The target is an MmcQ/YjbR family DNA-binding protein from Pseudonocardia: MAVIEDVRPLGAGLERSYQVYVRGRLKFRVKQIVYVAFSLDESVMGFAFPKEERAALVASEPHKFQMPSASDMRFNWVHADLAALDPTEARELVVDAWRMVVPKKLCRAYNLTHPNGPG

The starting design is a 70-residue minibinder: SDEEEYRIIMLAFRILQIKYDRVQRLLANPGISEEERAAAEAREQETLASLESARQMLSDFLARYRRRHG

Predicted structure:
Amino acid sequence: MAVIEDVRPLGAGLERSYQVYVRGRLKFRVKQIVYVAFSLDESVMGFAFPKEERAALVASEPHKFQMPSASDMRFNWVHADLAALDPTEARELVVDAWRMVVPKKLCRAYNLTHPNGPG
Amino acid sequence: SDEEEYRIIMLAFRILQIKYDRVQRLLANPGISEEERAAAEAREQETLASLESARQMLSDFLARYRRRHG
């Protein structure tokens, strides 16, 4: 069972990443791109994920993942229920989302220093 | 469509295979703690169950497809 505290440190710790609150909701950004955002009650994590693959993600584990709202369907975005994830899985999803918004050079540097992922 | 449904099922397999490969690399690392190993083993079993569910989706899809084209 994951909670927001399992992933919160990554929002400031990943290269070029920072945290902001918008109307009480925590978001992780690189430059102006939001790649992770949480619901107000912190139970749902929205994260960057290829829109061509998100139906397959939901189908693979429908108890964990949900399609985004109708207004967000045009973006590379999908939802996870944090309580259905383990903490390692939640951290991997955050790092994968971050990889979508940084240059490949930073992804390779991260992989070299984290051969077993974010922990 | 049948094509879209098949594509979704096959992509779900690919996503789950990537997840399985990640957990296998973790389990292959002798440096992880007992707690980390136990968590990785639980995640391995969950991923294998998800792969079996995906296999069942494919089997059901093929049975429906054959009935429509038999």

The binder presents two helices to a site with two kinds of surface. On one side, the target's Ala55, Ala56, Leu57 and Ser60 form an uncharged patch that meets the binder's first helix. On the other, the target's acidic Glu61, Glu89, Glu92 and Asp96 pair with basic side chains from both helices. All structures and outcomes here are computed rather than measured, and reflect a model's assessment of the interface.

## Candidate 1: I15L

I15L is predicted to weaken binding sharply. The binder's Ile15, in the first helix, rests against the target's Ala56 and Leu57, and with leucine the model finds no reliable placement for the binder. The residues share size and hydrophobicity, so the fit may depend on where the side chain branches.

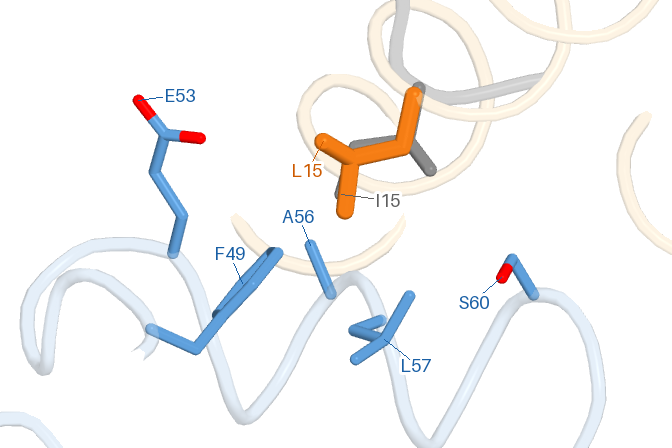
I15L overlaid on the earlier pose near target Ala56 and Leu57, with the old side chain gray, the new one orange and target residues blue. Each close-up shows one of several predicted models, with close polar atoms joined by dashes; the description keeps to bonds found in a majority of the models.

## Candidate 2: A12L

With A12L, predicted binding is much weaker. The binder's Ala12 sets its methyl group against the target's Ala56 and Ser60. The leucine variant has no convincing bound arrangement, which suggests that the helices approach too closely here to admit more bulk.

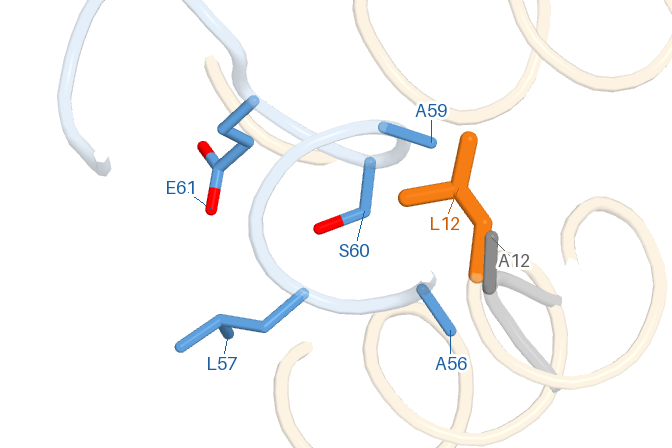
A12L overlaid on the earlier pose, near target Ala56 and Ser60.

## Candidate 3: R43K

Predicted affinity decreases steeply with R43K. Arg43, in the binder's second helix, forms a salt bridge with the target's Glu92, whereas lysine leaves the docking uncertain. The charge is preserved, so arginine's longer reach or broader hydrogen-bonding group probably matters.

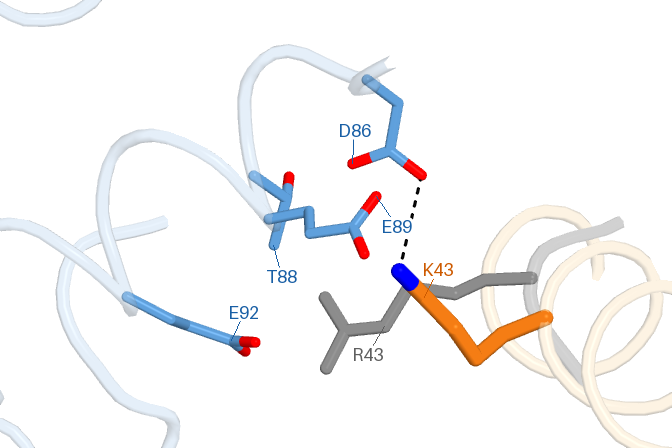
R43K beside target Asp86, Glu89 and Glu92.

## Candidate 4: K19M

K19M is predicted to be very harmful. The binder's Lys19 forms salt bridges with the target's Glu61 and Glu89, despite lying near the target's positive Lys64. Methionine yields no dependable complex, plausibly because it offers similar length but no charge to pair with those acids.

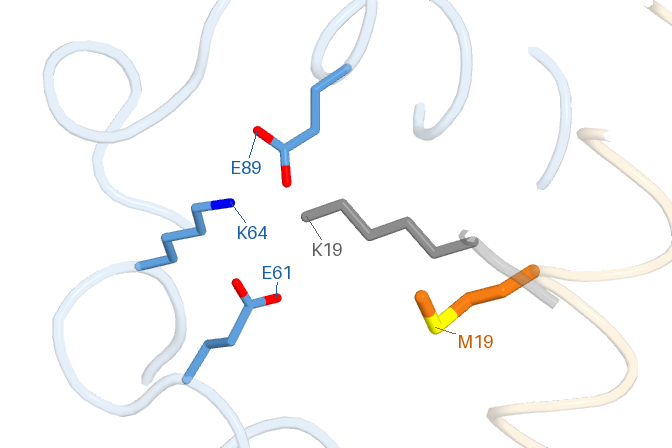
K19M among target Glu61, Lys64 and Glu89.

## Candidate 5: A12Q

A12Q is predicted to impair binding severely. Where the binder's Ala12 fits against the target's Ala56 and Ser60, glutamine gives no settled arrangement. A polar replacement fares poorly just as a hydrophobic one does, pointing to size as the problem.

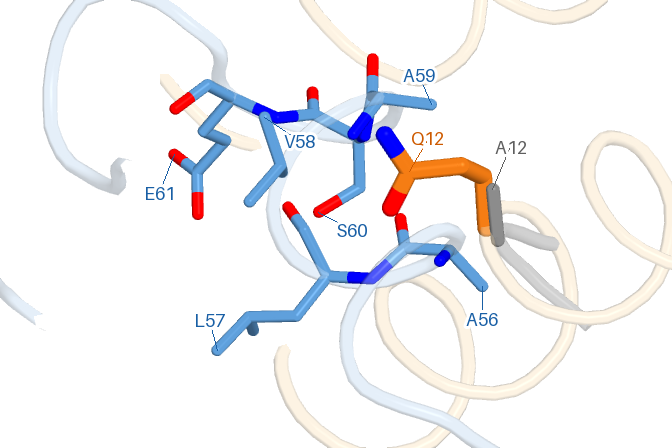
A12Q overlaid on the earlier pose, along target Ala56 to Glu61.

## Candidate 6: E34D

Predicted binding is stronger with E34D, and this candidate replaces the starting design as the best design so far. Neither residue at this position, early in the binder's second helix, keeps in contact with the target. Elsewhere, the binder's Arg43 gains a salt bridge with the target's Asp86, and the binder's Glu46 is no longer close to that like charge. These shifts may account for the gain, though the contacts do not show how the mutation causes them.

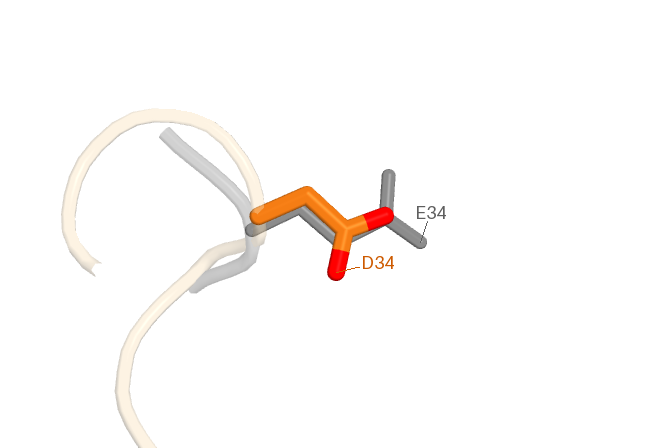
E34D, with no target residue near enough to draw.

## Candidate 7: L11G

L11G is predicted to improve binding and is carried forward with E34D. The binder's Leu11 only grazes the target's Glu52, Glu53 and Ala56, and glycine just brushes Ala56. The binder's Ile8 and Ala12 lose their packing against that alanine, while Ala12 meets the target's Ala59 and the binder's Ser50 gains a hydrogen bond to the target's Glu61. Glycine usually destabilizes a helix, but removing the side chain may let this one settle more favorably.

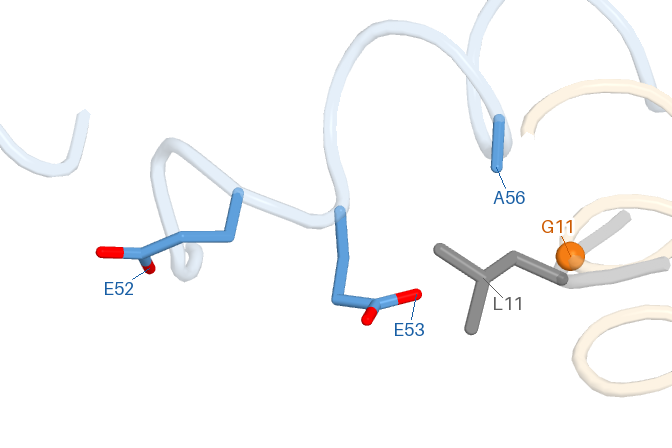
L11G facing target Glu52, Glu53 and Ala56.

## Candidate 8: R14F

R14F is predicted to weaken binding. In the best design so far, Arg14 on the first helix forms a salt bridge with the target's Glu53. Phenylalanine makes no lasting contact, so the lost charge pair is the likely cost.

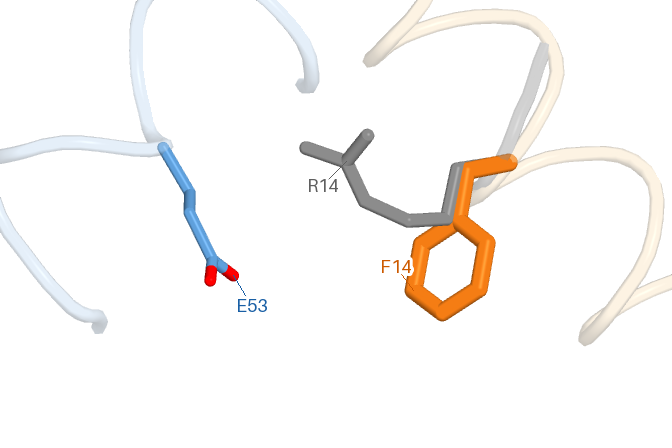
R14F beside target Glu53.

## Candidate 9: S50N

Predicted affinity is about the same with S50N, which is not kept. Asparagine, like serine, hydrogen-bonds from the binder's second helix to the target's Glu61, so either seems able to fill the role. The binder's Lys19 gains packing against the target's Glu89, while its Ala12 loses contact with the target's Ala59.

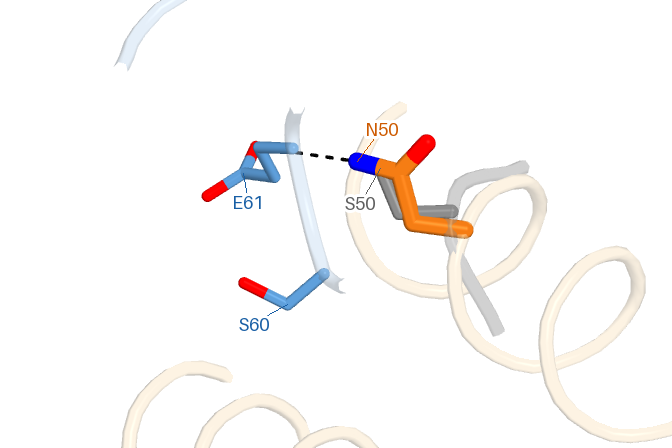
S50N near target Ser60 and Glu61.

## Candidate 10: L16Y

Predicted binding is far weaker with L16Y. The binder's Leu16 lies against the target's Ser60 and Glu61, and the tyrosine variant cannot be placed with confidence. Its large, rigid ring may not fit the space that leucine fills.

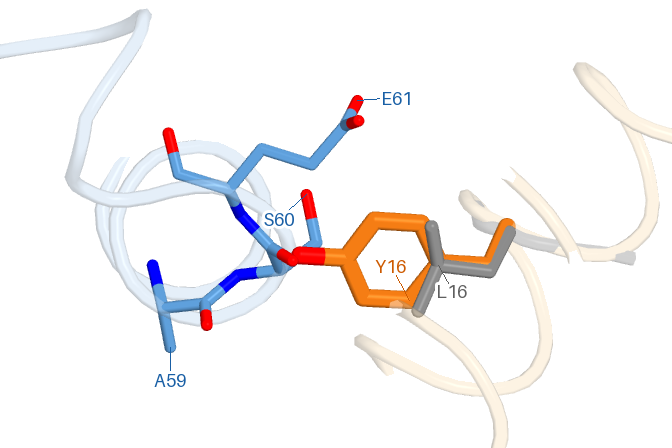
L16Y overlaid on the earlier pose, near target Ala59, Ser60 and Glu61.

## Candidate 11: R14Y

R14Y is predicted to be highly harmful. Tyrosine gives up the salt bridge between the binder's Arg14 and the target's Glu53 and finds no stable partner. The binder's Ser50 also loses its hydrogen bond to the target's Glu61, which may explain why the drop exceeds that with phenylalanine. A new salt bridge from the binder's Arg22 to the target's Glu92 apparently cannot compensate.

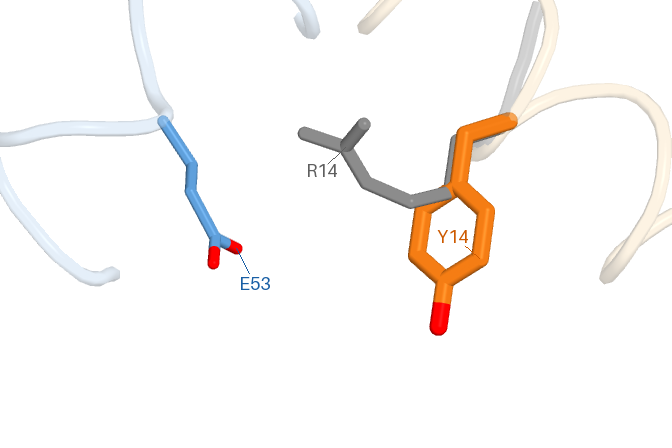
R14Y beside target Glu53.

## Candidate 12: K19R

Predicted affinity increases with K19R, which joins E34D+L11G in the best design so far. Arginine keeps the salt bridges to the target's Glu61 and Glu89, remains near its Lys64, and adds packing against its Phe65. The binder's Leu26 and Ala39 also come to rest against the target's Thr88 and Asp86, respectively. The binder's Glu46 is no longer near the like charge of the target's Glu89, although the binder's Ser50 loses its hydrogen bond. Together with K19M, this suggests that the position needs a positive charge and benefits from extra reach.

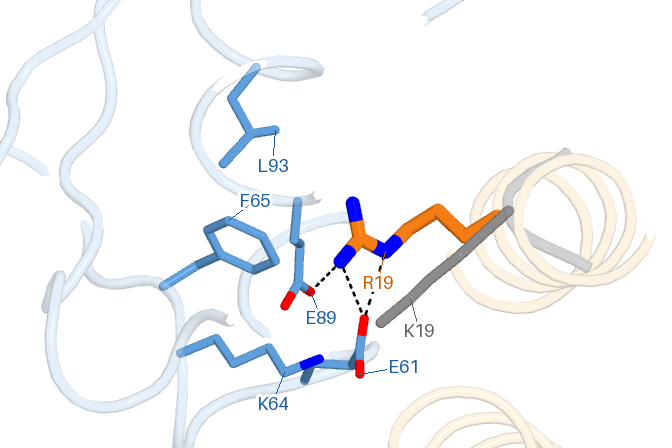
K19R among target Glu61, Lys64, Phe65 and Glu89.

## Candidate 13: R7I

R7I is predicted to be harmless, but brings no gain and is not adopted. Arg7, early in the binder's first helix, donates a hydrogen bond to the backbone of the target's Glu52. Isoleucine has no persistent contact, so that bond appears to contribute little.

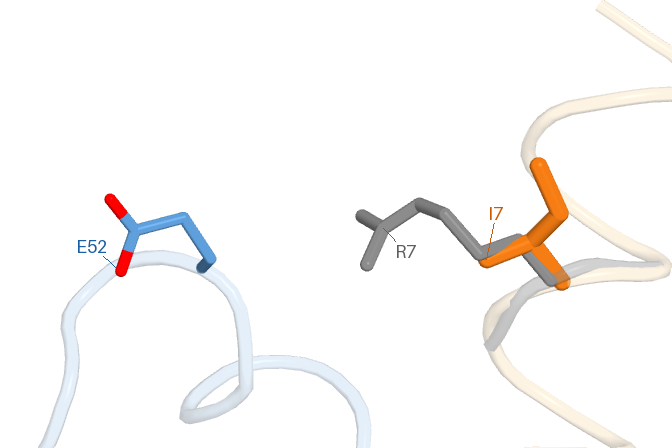
R7I beside target Glu52.

## Candidate 14: L16A

L16A is predicted to impair binding greatly. Alanine removes most of the side chain with which the binder's Leu16 covers the target's Ser60 and Glu61, and no reliable complex emerges. Since tyrosine also fares badly, the position seems to need a side chain close to leucine in size and shape.

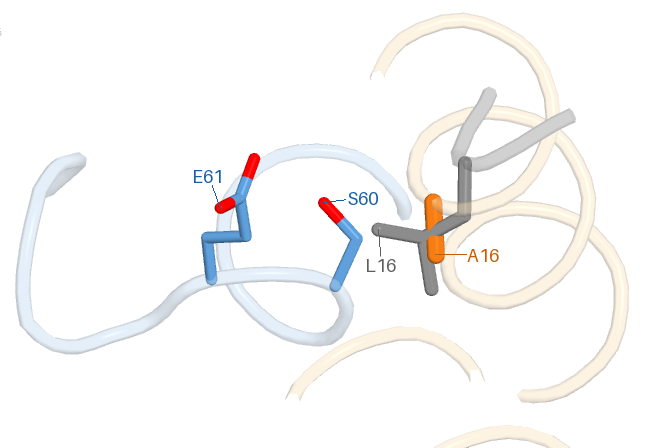
L16A overlaid on the earlier pose, near target Ser60 and Glu61.

## Candidate 15: E46L

E46L leaves predicted binding essentially unchanged and is set aside. Glu46, in the binder's second helix, forms a salt bridge with the target's Lys64 but sits near the target's negative Glu61. Leucine engages neither, so the lost attraction and the relieved repulsion may cancel.

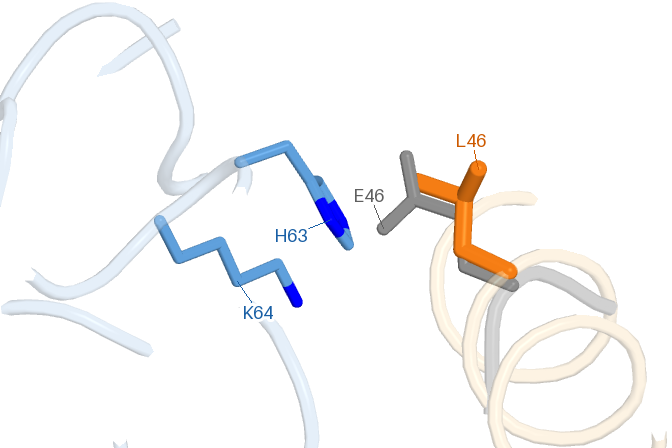
E46L near target His63 and Lys64.

## Candidate 16: M57I

With M57I, predicted affinity holds about level, and methionine stays. Met57, in the binder's second helix, only skims the target's Ala59, and isoleucine makes no consistent contact. So slight a touch probably leaves little to lose.

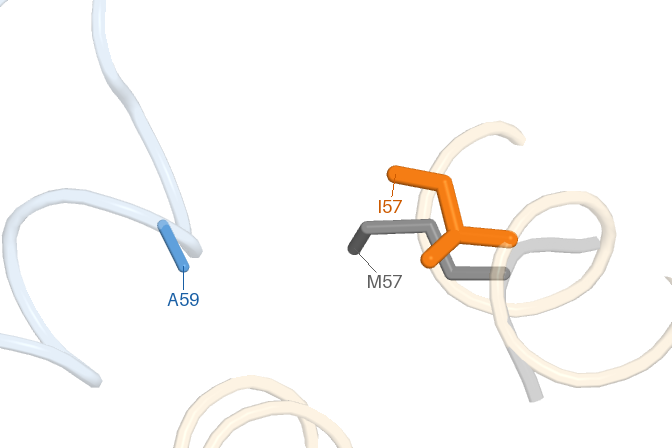
M57I near target Ala59.

## Candidate 17: R7E

R7E is predicted to be neutral and is not carried forward. The hydrogen bond from the binder's Arg7 to the backbone of the target's Glu52 disappears, with nothing in its place. That even a charge reversal is tolerated suggests a peripheral position.

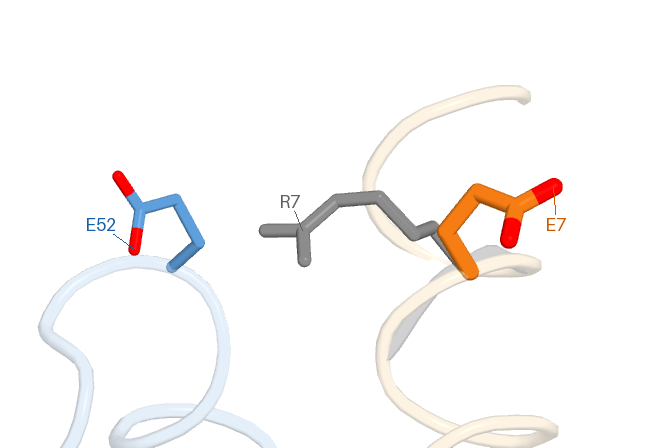
R7E beside target Glu52.

## Candidate 18: A12Y

Predicted affinity decreases drastically with A12Y. In the best design so far, Ala12 nestles against the target's Ala59 and Ser60, and tyrosine leaves the binder without a credible docking position. As with leucine and glutamine, lack of room is the likeliest reason.

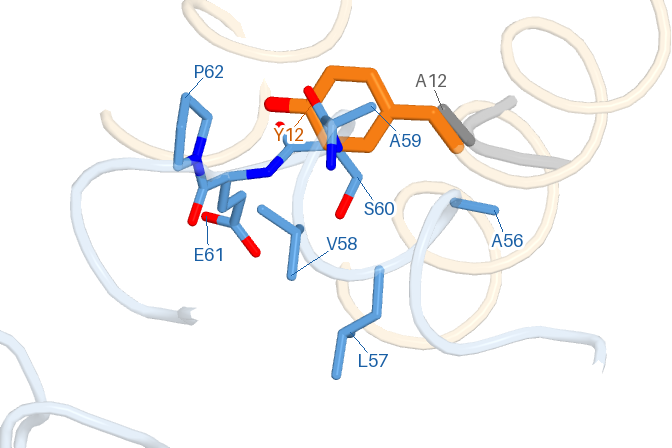
A12Y overlaid on the earlier pose, along target Ala56 to Pro62.

## What the target wants from a binder

The best design overall is candidate 12, carrying L11G+K19R+E34D: SDEEEYRIIMGAFRILQIRYDRVQRLLANPGISDEERAAAEAREQETLASLESARQMLSDFLARYRRRHG

Its predicted binding is much stronger than that of the starting design, and its interface is modelled with confidence.

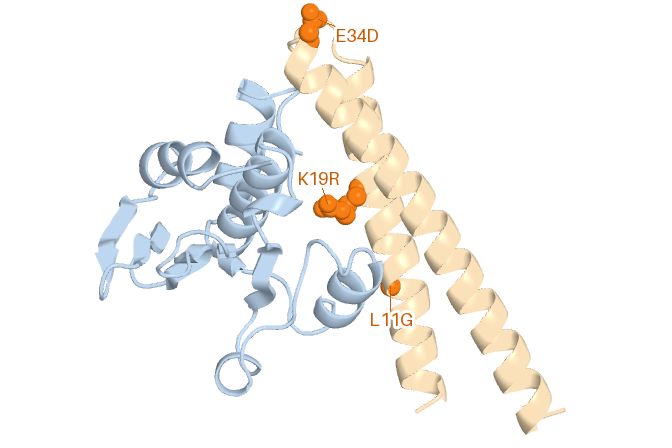
The whole final complex, with the target pale blue, the binder pale orange and the side chains changed by L11G+K19R+E34D as orange spheres.

Against the target's stretch from Ala56 to Glu61, the predictions favor closely fitted nonpolar side chains on the binder's first helix: a small alanine at 12, isoleucine at 15 and leucine at 16. At neighboring position 11, glycine is preferred to leucine.

Around that core, they favor arginines facing the target's acids. The binder's Arg14 pairs with target Glu53, its Arg19 with target Glu61 and Glu89, and its Arg43 with target Asp86 and Glu92. Aspartate at binder position 34 is predicted to help, apparently indirectly, while positions 7, 46, 50 and 57 accept the replacements tried without benefit.

The changes to avoid in the binder are added bulk at 12, a much larger or smaller residue at 16, aromatic rings at 14 and loss of the charge at 19. Even conservative swaps need care, since I15L and R43K are each predicted to weaken binding greatly.